A binder for the PhoU domain-containing protein from Nitrosarchaeum faced a problem of mixed chemistry. The helical site set leucine, isoleucine and valine side chains among lysines, arginines and carboxylates. Covering nonpolar groups generally pays, whereas stripping water from a charge is costly unless a partner replaces it.

Target sequence: MSQIQSVENHGLNSTYFKSSFEQAHSKISDLEICLHKLYHKENEIFDRIVLAIKSNDNAQSIMLASELVRIRILKRNICVALELVYRYNTIHTY

Starting minibinder, 65 residues: HEKLKILYSKASKIIKGMIEVIKGADGDNEDLDKANELVKQHQAVDDPLRDEFIKVEKEIAENNN

Backbone model:
Amino acid sequence: MSQIQSVENHGLNSTYFKSSFEQAHSKISDLEICLHKLYHKENEIFDRIVLAIKSNDNAQSIMLASELVRIRILKRNICVALELVYRYNTIHTY
Amino acid sequence: HEKLKILYSKASKIIKGMIEVIKGADGDNEDLDKANELVKQHQAVDDPLRDEFIKVEKEIAENNN
């Protein structure tokens, strides 16, 4: 039995239960949203680093650079997670 | 394969945690620290999971030929 049963009671399609394939697709969609959010955050931090350098604010430049490294590590691991989901789904599709 | 399922299930839980933290992280930096801690947990599972994928993918390829 699946989750989200209360949503189905509003006259929406009552077969909105997720199959194994659709659960993988939902996970992929969530990971892509995370990746997009991290990419946007990376661009924001990069722009702030540029401003900090122009202002000769060395302490803020270093702090923002550390945050940028953390964001890039997260992006790489979200990409790894996407790969794992695709590979697992491929094995179990055929 | 049973071993792949176990390792993937463990990784999937960690991935779900990462998703929840990142999606809820509306510009606050404390959530980045929590997300990076989950990354460390995922990395610990990554190598055995990749090894098991290689074994299962080889078995499938041999059965298709």

The binder met the site with two helices, and its starting sequence served as the first running best. Every structure and outcome below was computed, with no binding measurement behind it.

## Mutant 1: p.Phe53Trp

Phe53, on the binder's second helix, lay against target residues Leu84, Arg87, Tyr88 and Ile91. The complex bearing p.Phe53Trp was predicted to be looser than with the running best. No reliable pose emerged, but the larger indole may have been too bulky for this patch.

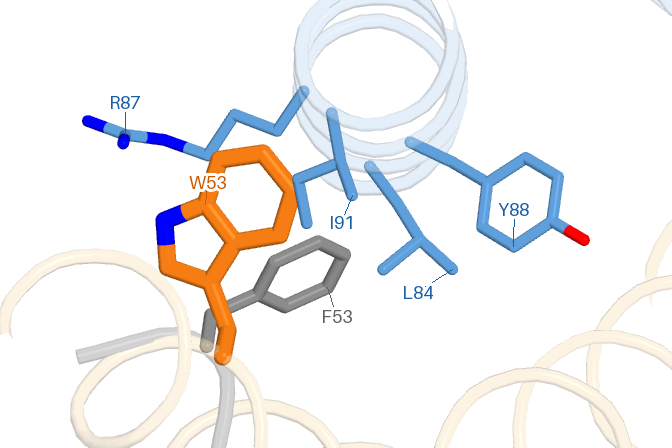
The p.Phe53Trp change, with the old side chain gray, the new one orange, and target Leu84, Arg87, Tyr88 and Ile91 blue. Only one of the repeated predictions is pictured each time, with dashes for its possible hydrogen bonds; the description keeps to bonds found in a majority of the models.

## Mutant 2: p.Phe53Glu

Glutamate replaced the same ring, beside the target's Leu84, Arg87, Tyr88 and Ile91. The variant's predicted affinity decreased, and its placement was uncertain. Even with Arg87 nearby, a carboxylate was probably a poor substitute on this largely nonpolar surface.

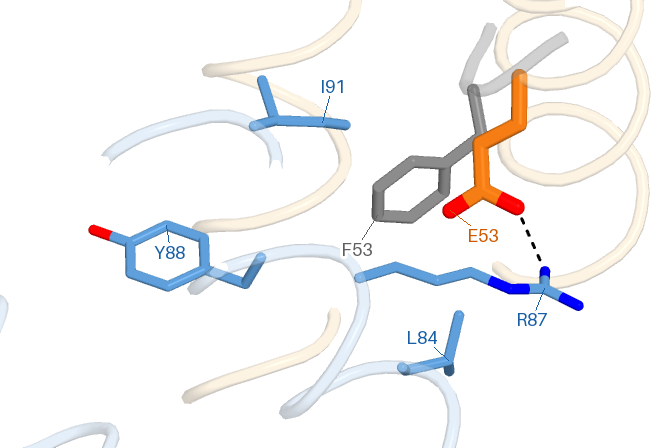
The p.Phe53Glu change beside target Leu84, Arg87, Tyr88 and Ile91.

## Mutant 3: p.Asn29His + p.Glu57Leu

On the second helix, Asn29 grazed target Glu67, while Glu57 formed a salt bridge with target Arg87 and touched Ile91. Upon both changes, the complex was expected to form less readily. No dependable structure resulted. Losing the salt bridge was one possible cause, but neither change was tested alone.

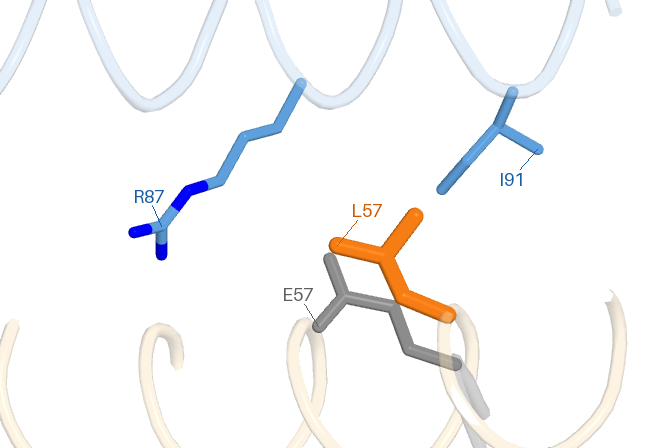
The p.Glu57Leu change beside target Arg87 and Ile91.

## Mutant 4: p.His42Phe

His42, midway along the second helix, only brushed the target's Asn77, Val80 and Leu84. The complex bearing p.His42Phe was predicted to be far tighter, and this mutant became the running best. Phenylalanine settled against all three residues and Ala81, while binder Ile15 gained contact with target Lys27. The larger, nonpolar ring probably filled a space that the polar imidazole had covered poorly.

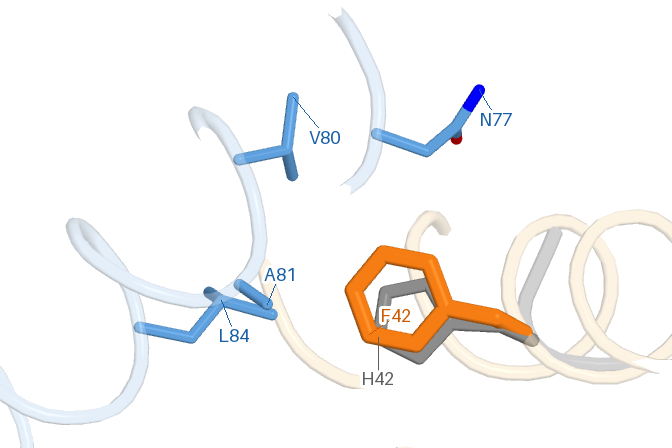
The p.His42Phe change among target Asn77, Val80, Ala81 and Leu84.

## Mutant 5: p.Ile22Glu

Ile22, on the first helix, nestled among target Cys34, Leu38 and Ile78, its backbone hydrogen-bonded to Lys37. The p.Ile22Glu variant's computed affinity decreased sharply. No trustworthy pose was obtained; burying a charge among those nonpolar side chains was presumably expensive.

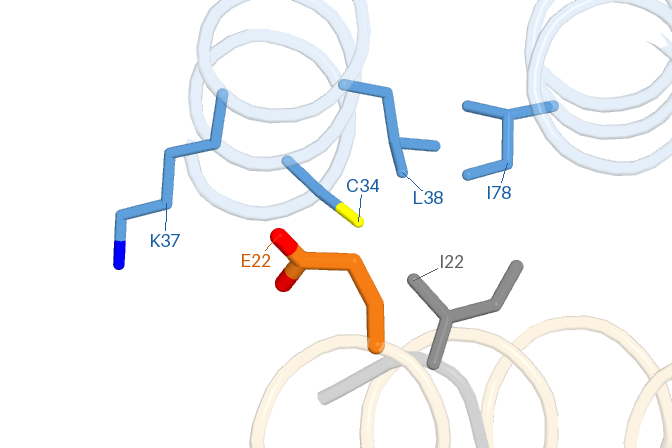
The p.Ile22Glu change near target Cys34, Lys37, Leu38 and Ile78.

## Mutant 6: p.Asp33Gln

The binder's Asp33, early in the second helix, formed a salt bridge with target Arg70. Upon p.Asp33Gln, the complex was predicted to form about as readily, and the running best stood. Glutamine scarcely reached Arg70, suggesting that the ion pair contributed little, as is common where water competes for both charges.

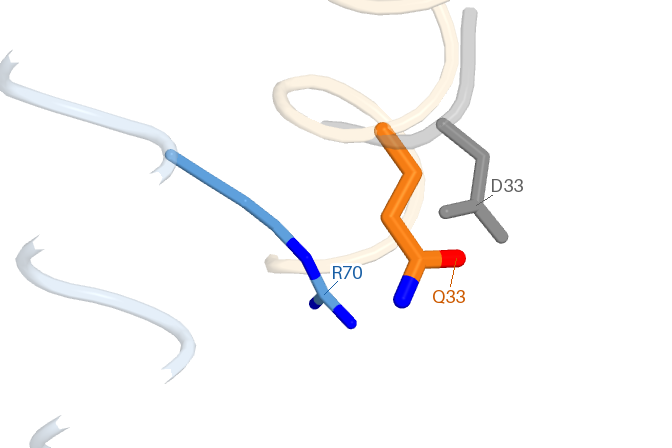
The p.Asp33Gln change beside target Arg70.

## Mutant 7: p.Lys23Gln

Lys23, on the first helix, made a salt bridge to target Asp30, touched Cys34 and hydrogen-bonded through its backbone to Lys37. The modelled complex bearing p.Lys23Gln was about as tight as with the running best, which was retained. Glutamine kept everything except the salt bridge, so that pairing also appeared dispensable.

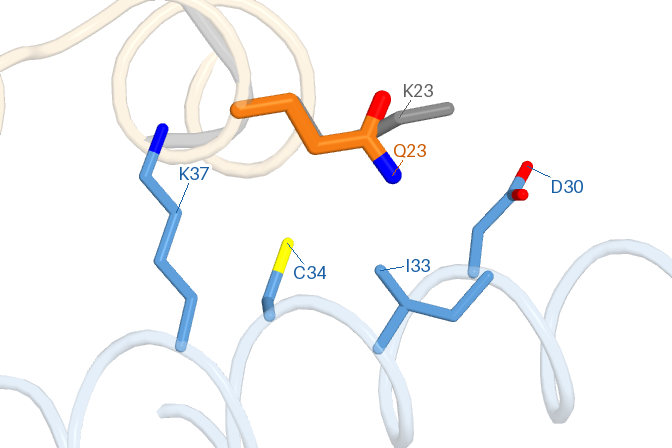
The p.Lys23Gln change near target Asp30, Ile33, Cys34 and Lys37.

## Mutant 8: p.Lys23Asn

A shorter amide next replaced Lys23, the neighbor of target Asp30, Cys34 and Lys37. The variant's predicted affinity was roughly maintained, and lysine stayed. Asparagine held only the backbone bond to Lys37, while binder Ile22 lost its own bond to that residue. The lysine side chain apparently offered little net benefit.

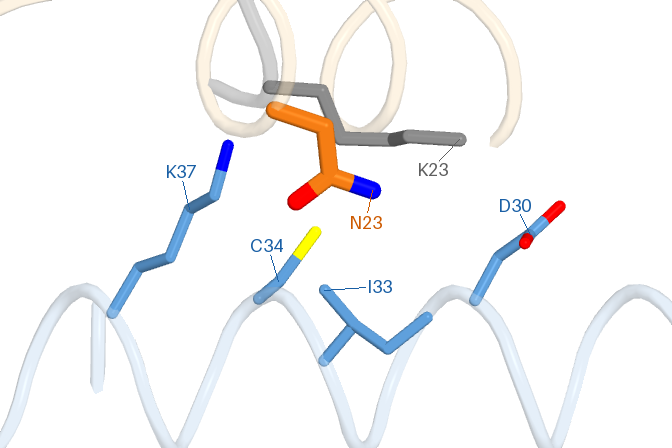
The p.Lys23Asn change near target Asp30, Ile33, Cys34 and Lys37.

## Mutant 9: p.Met18Trp

Met18, on the first helix, had no consistent contact with the target. Upon p.Met18Trp, the complex was expected to form much less readily. Tryptophan reached target Asn77, Ile78 and Ala81, but binder Ile22 lost its hold on Ile78. The bulky ring seemed to have gained its contacts at the expense of better packing nearby.

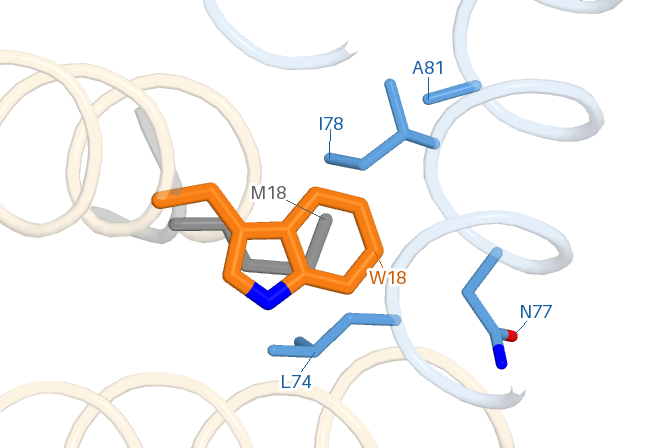
The p.Met18Trp change among target Leu74, Asn77, Ile78 and Ala81.

## Mutant 10: p.Ile22Ser

Serine replaced the binder's Ile22, which had rested on target Cys34, Leu38 and Ile78. The resulting complex was predicted to be far looser than with the running best, and its geometry was uncertain. Because serine is uncharged, the loss of nonpolar bulk probably mattered in itself, beyond any charge penalty paid by glutamate.

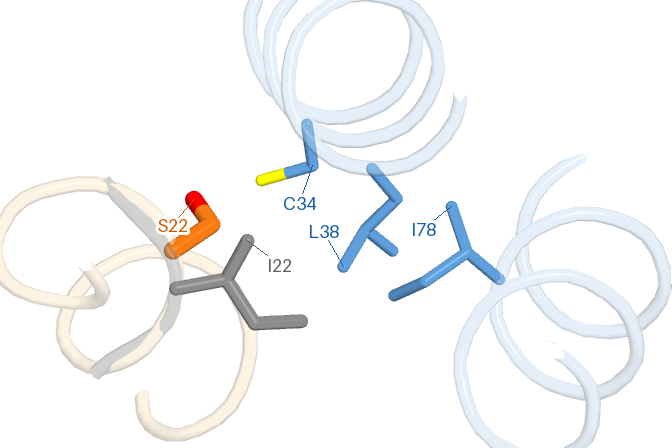
The p.Ile22Ser variant laid onto the earlier design's pose, with target Cys34, Leu38 and Ile78.

## Mutant 11: p.Ile19Ser

Binder Ile19, one helical turn from Ile22, touched target Asp30, Leu31 and Cys34. The p.Ile19Ser variant's computed affinity was about the same, leaving the running best in place. Serine only skimmed Asp30 and Cys34, and binder Ile15 lost contact with target Lys27. The substitution so costly one turn away was tolerated here, perhaps because this position lay nearer the polar rim.

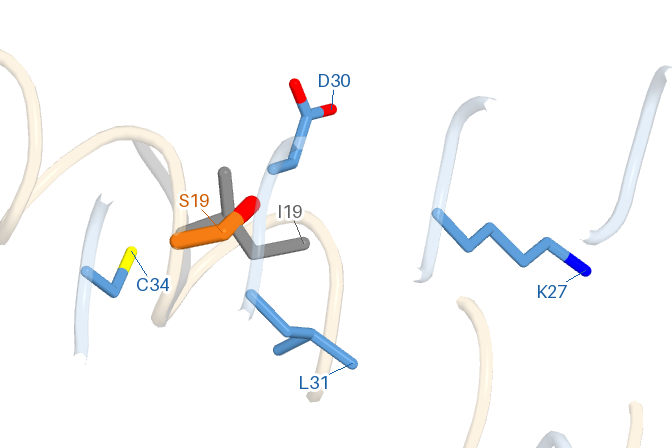
The p.Ile19Ser change near target Lys27, Asp30, Leu31 and Cys34.

## Mutant 12: p.Asp46Leu

Asp46, on the second helix, made glancing contact with target Val80 and Leu84. Upon p.Asp46Leu, the complex was predicted to form more readily, and the change was carried forward. Leucine rested on Val80, and binder Gln43 gained a hydrogen bond to target Asn77, although binder Leu49 parted from Leu84. Removing a carboxylate from beside nonpolar side chains plausibly explained the gain.

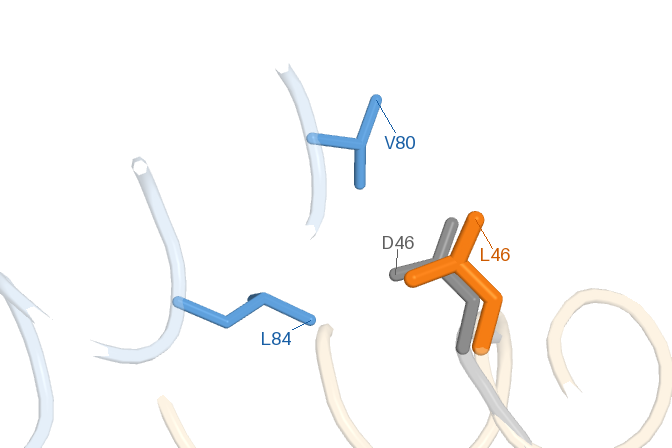
The p.Asp46Leu change beside target Val80 and Leu84.

## Mutant 13: p.Leu46Ala

The new Leu46, in contact with target Val80, was shortened to alanine. This complex was predicted to be about as tight as with the running best, which kept leucine. Alanine hardly reached Val80 or Leu84, but binder Leu49 regained target Leu84. The earlier gain therefore probably owed more to removing aspartate than to adding bulk.

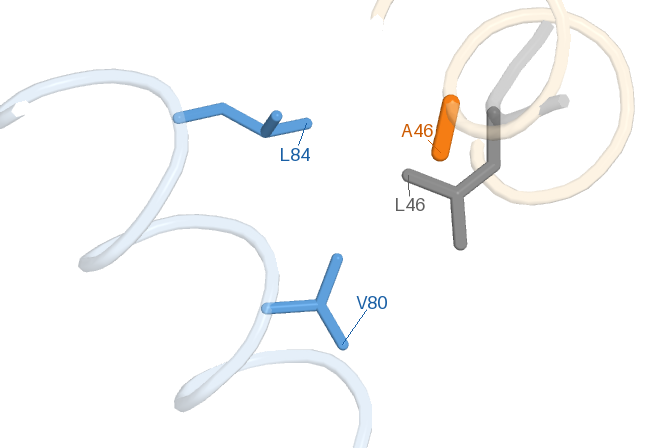
The p.Leu46Ala change beside target Val80 and Leu84.

## Mutant 14: p.Ile22Phe

An aromatic ring replaced binder Ile22 at its contact with target Cys34, Leu38 and Ile78. The variant's predicted affinity decreased greatly. Phenylalanine touched those residues and Leu74 too, but the backbone bond to target Lys37 disappeared, as did binder Ile15's contact with target Lys27. Nonpolar character alone seemed insufficient; the pocket probably also selected for size and shape.

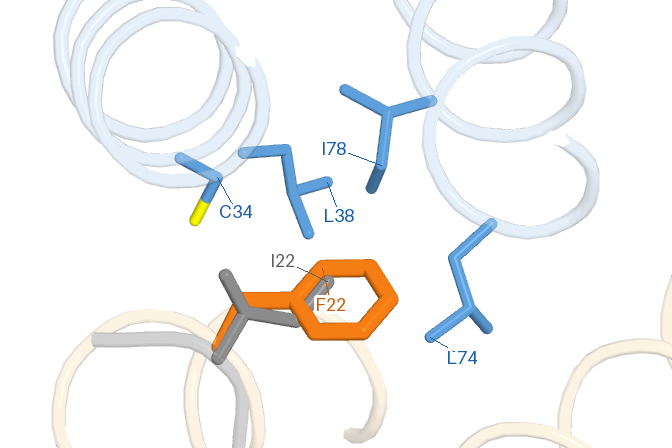
The p.Ile22Phe change among target Cys34, Leu38, Leu74 and Ile78.

## Mutant 15: p.Lys23Leu + p.Asn36Met

Binder Lys23 engaged target Asp30, Cys34 and Lys37, while Asn36, on the second helix, lightly brushed target Arg70, Ile73 and Leu74. Upon both changes, the complex was expected to form more readily, and the pair entered the running best. Leu23 lay against target Asp30, Ile33 and Cys34, keeping the backbone bond to Lys37, and Met36 lay along Arg70 and Ile73. Binder Met18 and Ile22 also gained contacts with target Ile78 and Leu74, respectively. Broader nonpolar coverage was the likely benefit, though neither change could be credited separately.

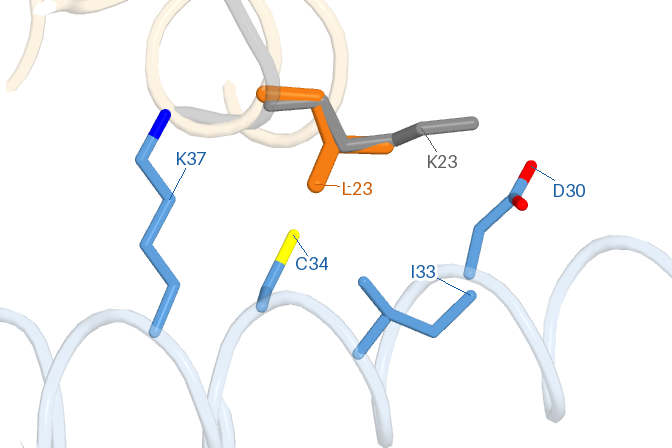
The p.Lys23Leu change near target Asp30, Ile33, Cys34 and Lys37.

## Mutant 16: p.Lys16Asp + p.Leu46Ala

Lys16, on the first helix, had no lasting target contact, while binder Leu46 touched target Val80. The complex bearing both changes was computed to be about as tight as before, and neither was kept. Asp16 formed a salt bridge with target Lys27, and Ala46 grazed target Leu84. Binder Leu49 recovered Leu84, whereas binder Leu23 left target Asp30. The new ion pair either added little or was offset by these shifts.

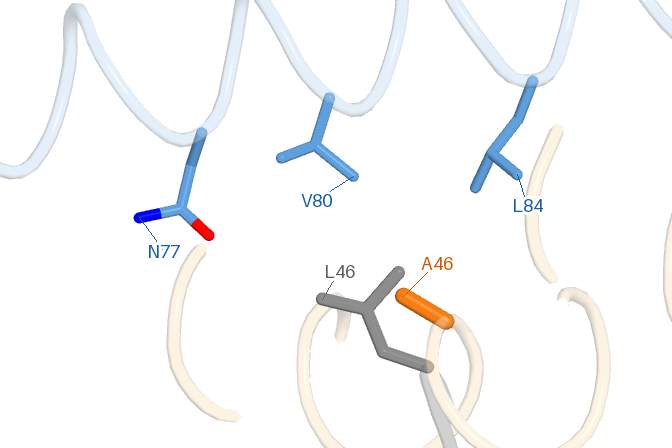
The p.Leu46Ala change near target Asn77, Val80 and Leu84.

## Mutant 17: p.Ser12Ala + p.Ile19Phe

On the first helix, Ser12 hydrogen-bonded to target Lys27, and Ile19 touched target Asp30, Leu31 and Cys34. The double variant's predicted affinity decreased. Ala12 made no stable contact, and Phe19 retained only Leu31. A position that tolerated serine might still have lacked room for a rigid ring, but the two changes' effects could not be separated.

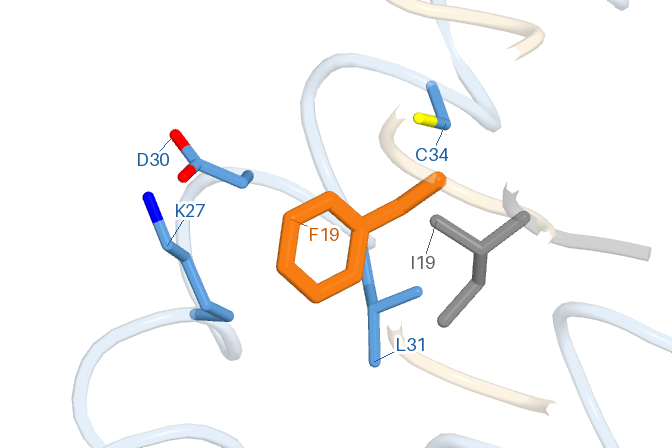
The p.Ile19Phe change near target Lys27, Asp30, Leu31 and Cys34.

## Mutant 18: p.Tyr8Val + p.Ile22Val

Tyr8, on the first helix, leaned on target Val85 and Tyr88, while binder Ile22 met target Cys34, Leu38, Leu74 and Ile78. Upon both changes, the complex was predicted to form less readily. Val8 touched target Ser20 and Phe21 instead, and Val22 lost Ile78. Binder Met36 and Val39 gained target Leu74, but binder Leu4, Arg50 and Phe53 lost target Tyr88, Glu83 and Leu84, respectively. Such scattered differences suggested that the binder had shifted, through either change or both.

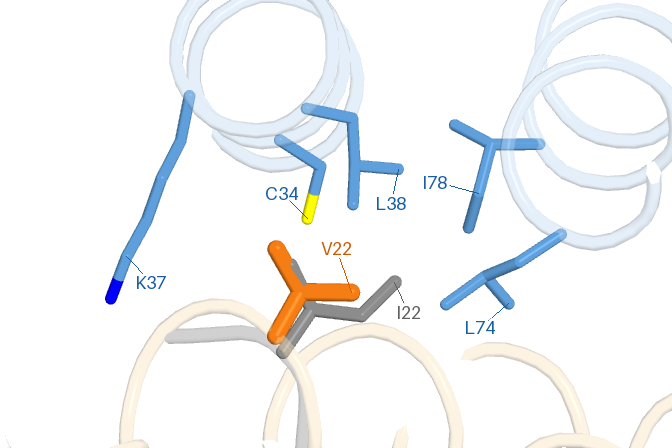
The p.Ile22Val change among target Cys34, Lys37, Leu38, Leu74 and Ile78.

## Mutant 19: p.Ser12Gln

Glutamine replaced binder Ser12, the hydrogen-bond partner of target Lys27. The variant's computed affinity was essentially maintained, and serine stayed. Glutamine made only marginal contact with Lys27, implying that the hydrogen bond had been worth little.

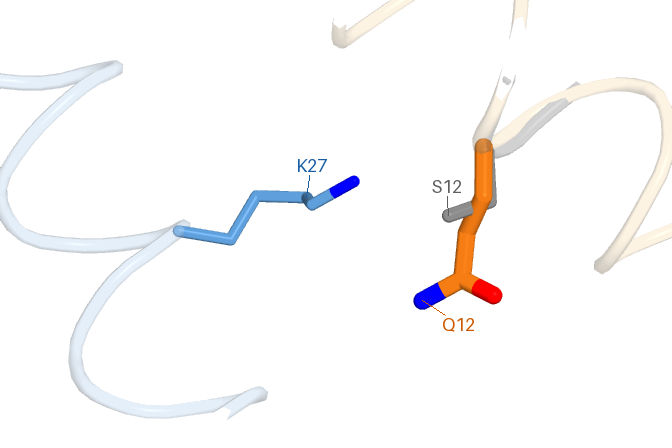
The p.Ser12Gln change beside target Lys27.

## The resulting design

The overall best carried p.Lys23Leu + p.Asn36Met + p.His42Phe + p.Asp46Leu. It was predicted to bind far better than the starting design, through a confidently modelled interface.

Final sequence: HEKLKILYSKASKIIKGMIEVILGADGDNEDLDKAMELVKQFQAVLDPLRDEFIKVEKEIAENNN

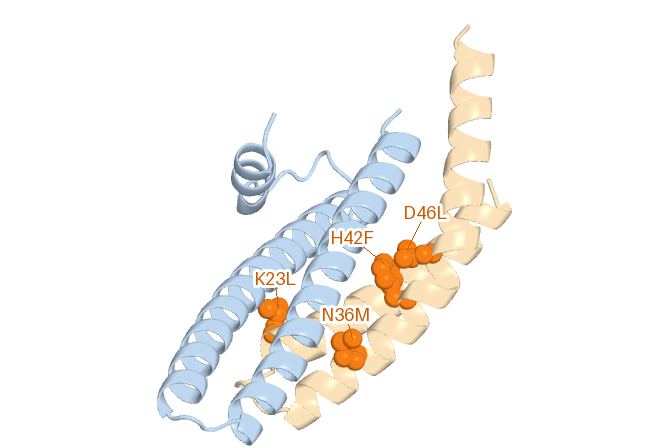
The whole final complex, with the target pale blue, the binder pale orange, and side chains differing from the start as orange spheres.

The predictions favored nonpolar side chains fitted to their surroundings at three binder positions: isoleucine at 22, against target Cys34, Leu38, Leu74 and Ile78; phenylalanine at 42, over target Asn77, Val80, Ala81 and Leu84; and phenylalanine at 53, against target Leu84, Arg87, Tyr88 and Ile91. They also favored leucine or alanine in place of aspartate at 46, and leucine at 23 together with methionine at 36.

Polar side-chain contacts from binder positions 12, 23 and 33 appeared individually expendable, and position 19 tolerated serine. The binder's Tyr8 and Glu57 were altered only in double mutants that fared worse, so keeping them was the cautious reading. The predictions argued against glutamate at 22 or 53, serine at 22, and oversized rings at 18, 22 or 53, even where a ring reached more of the target.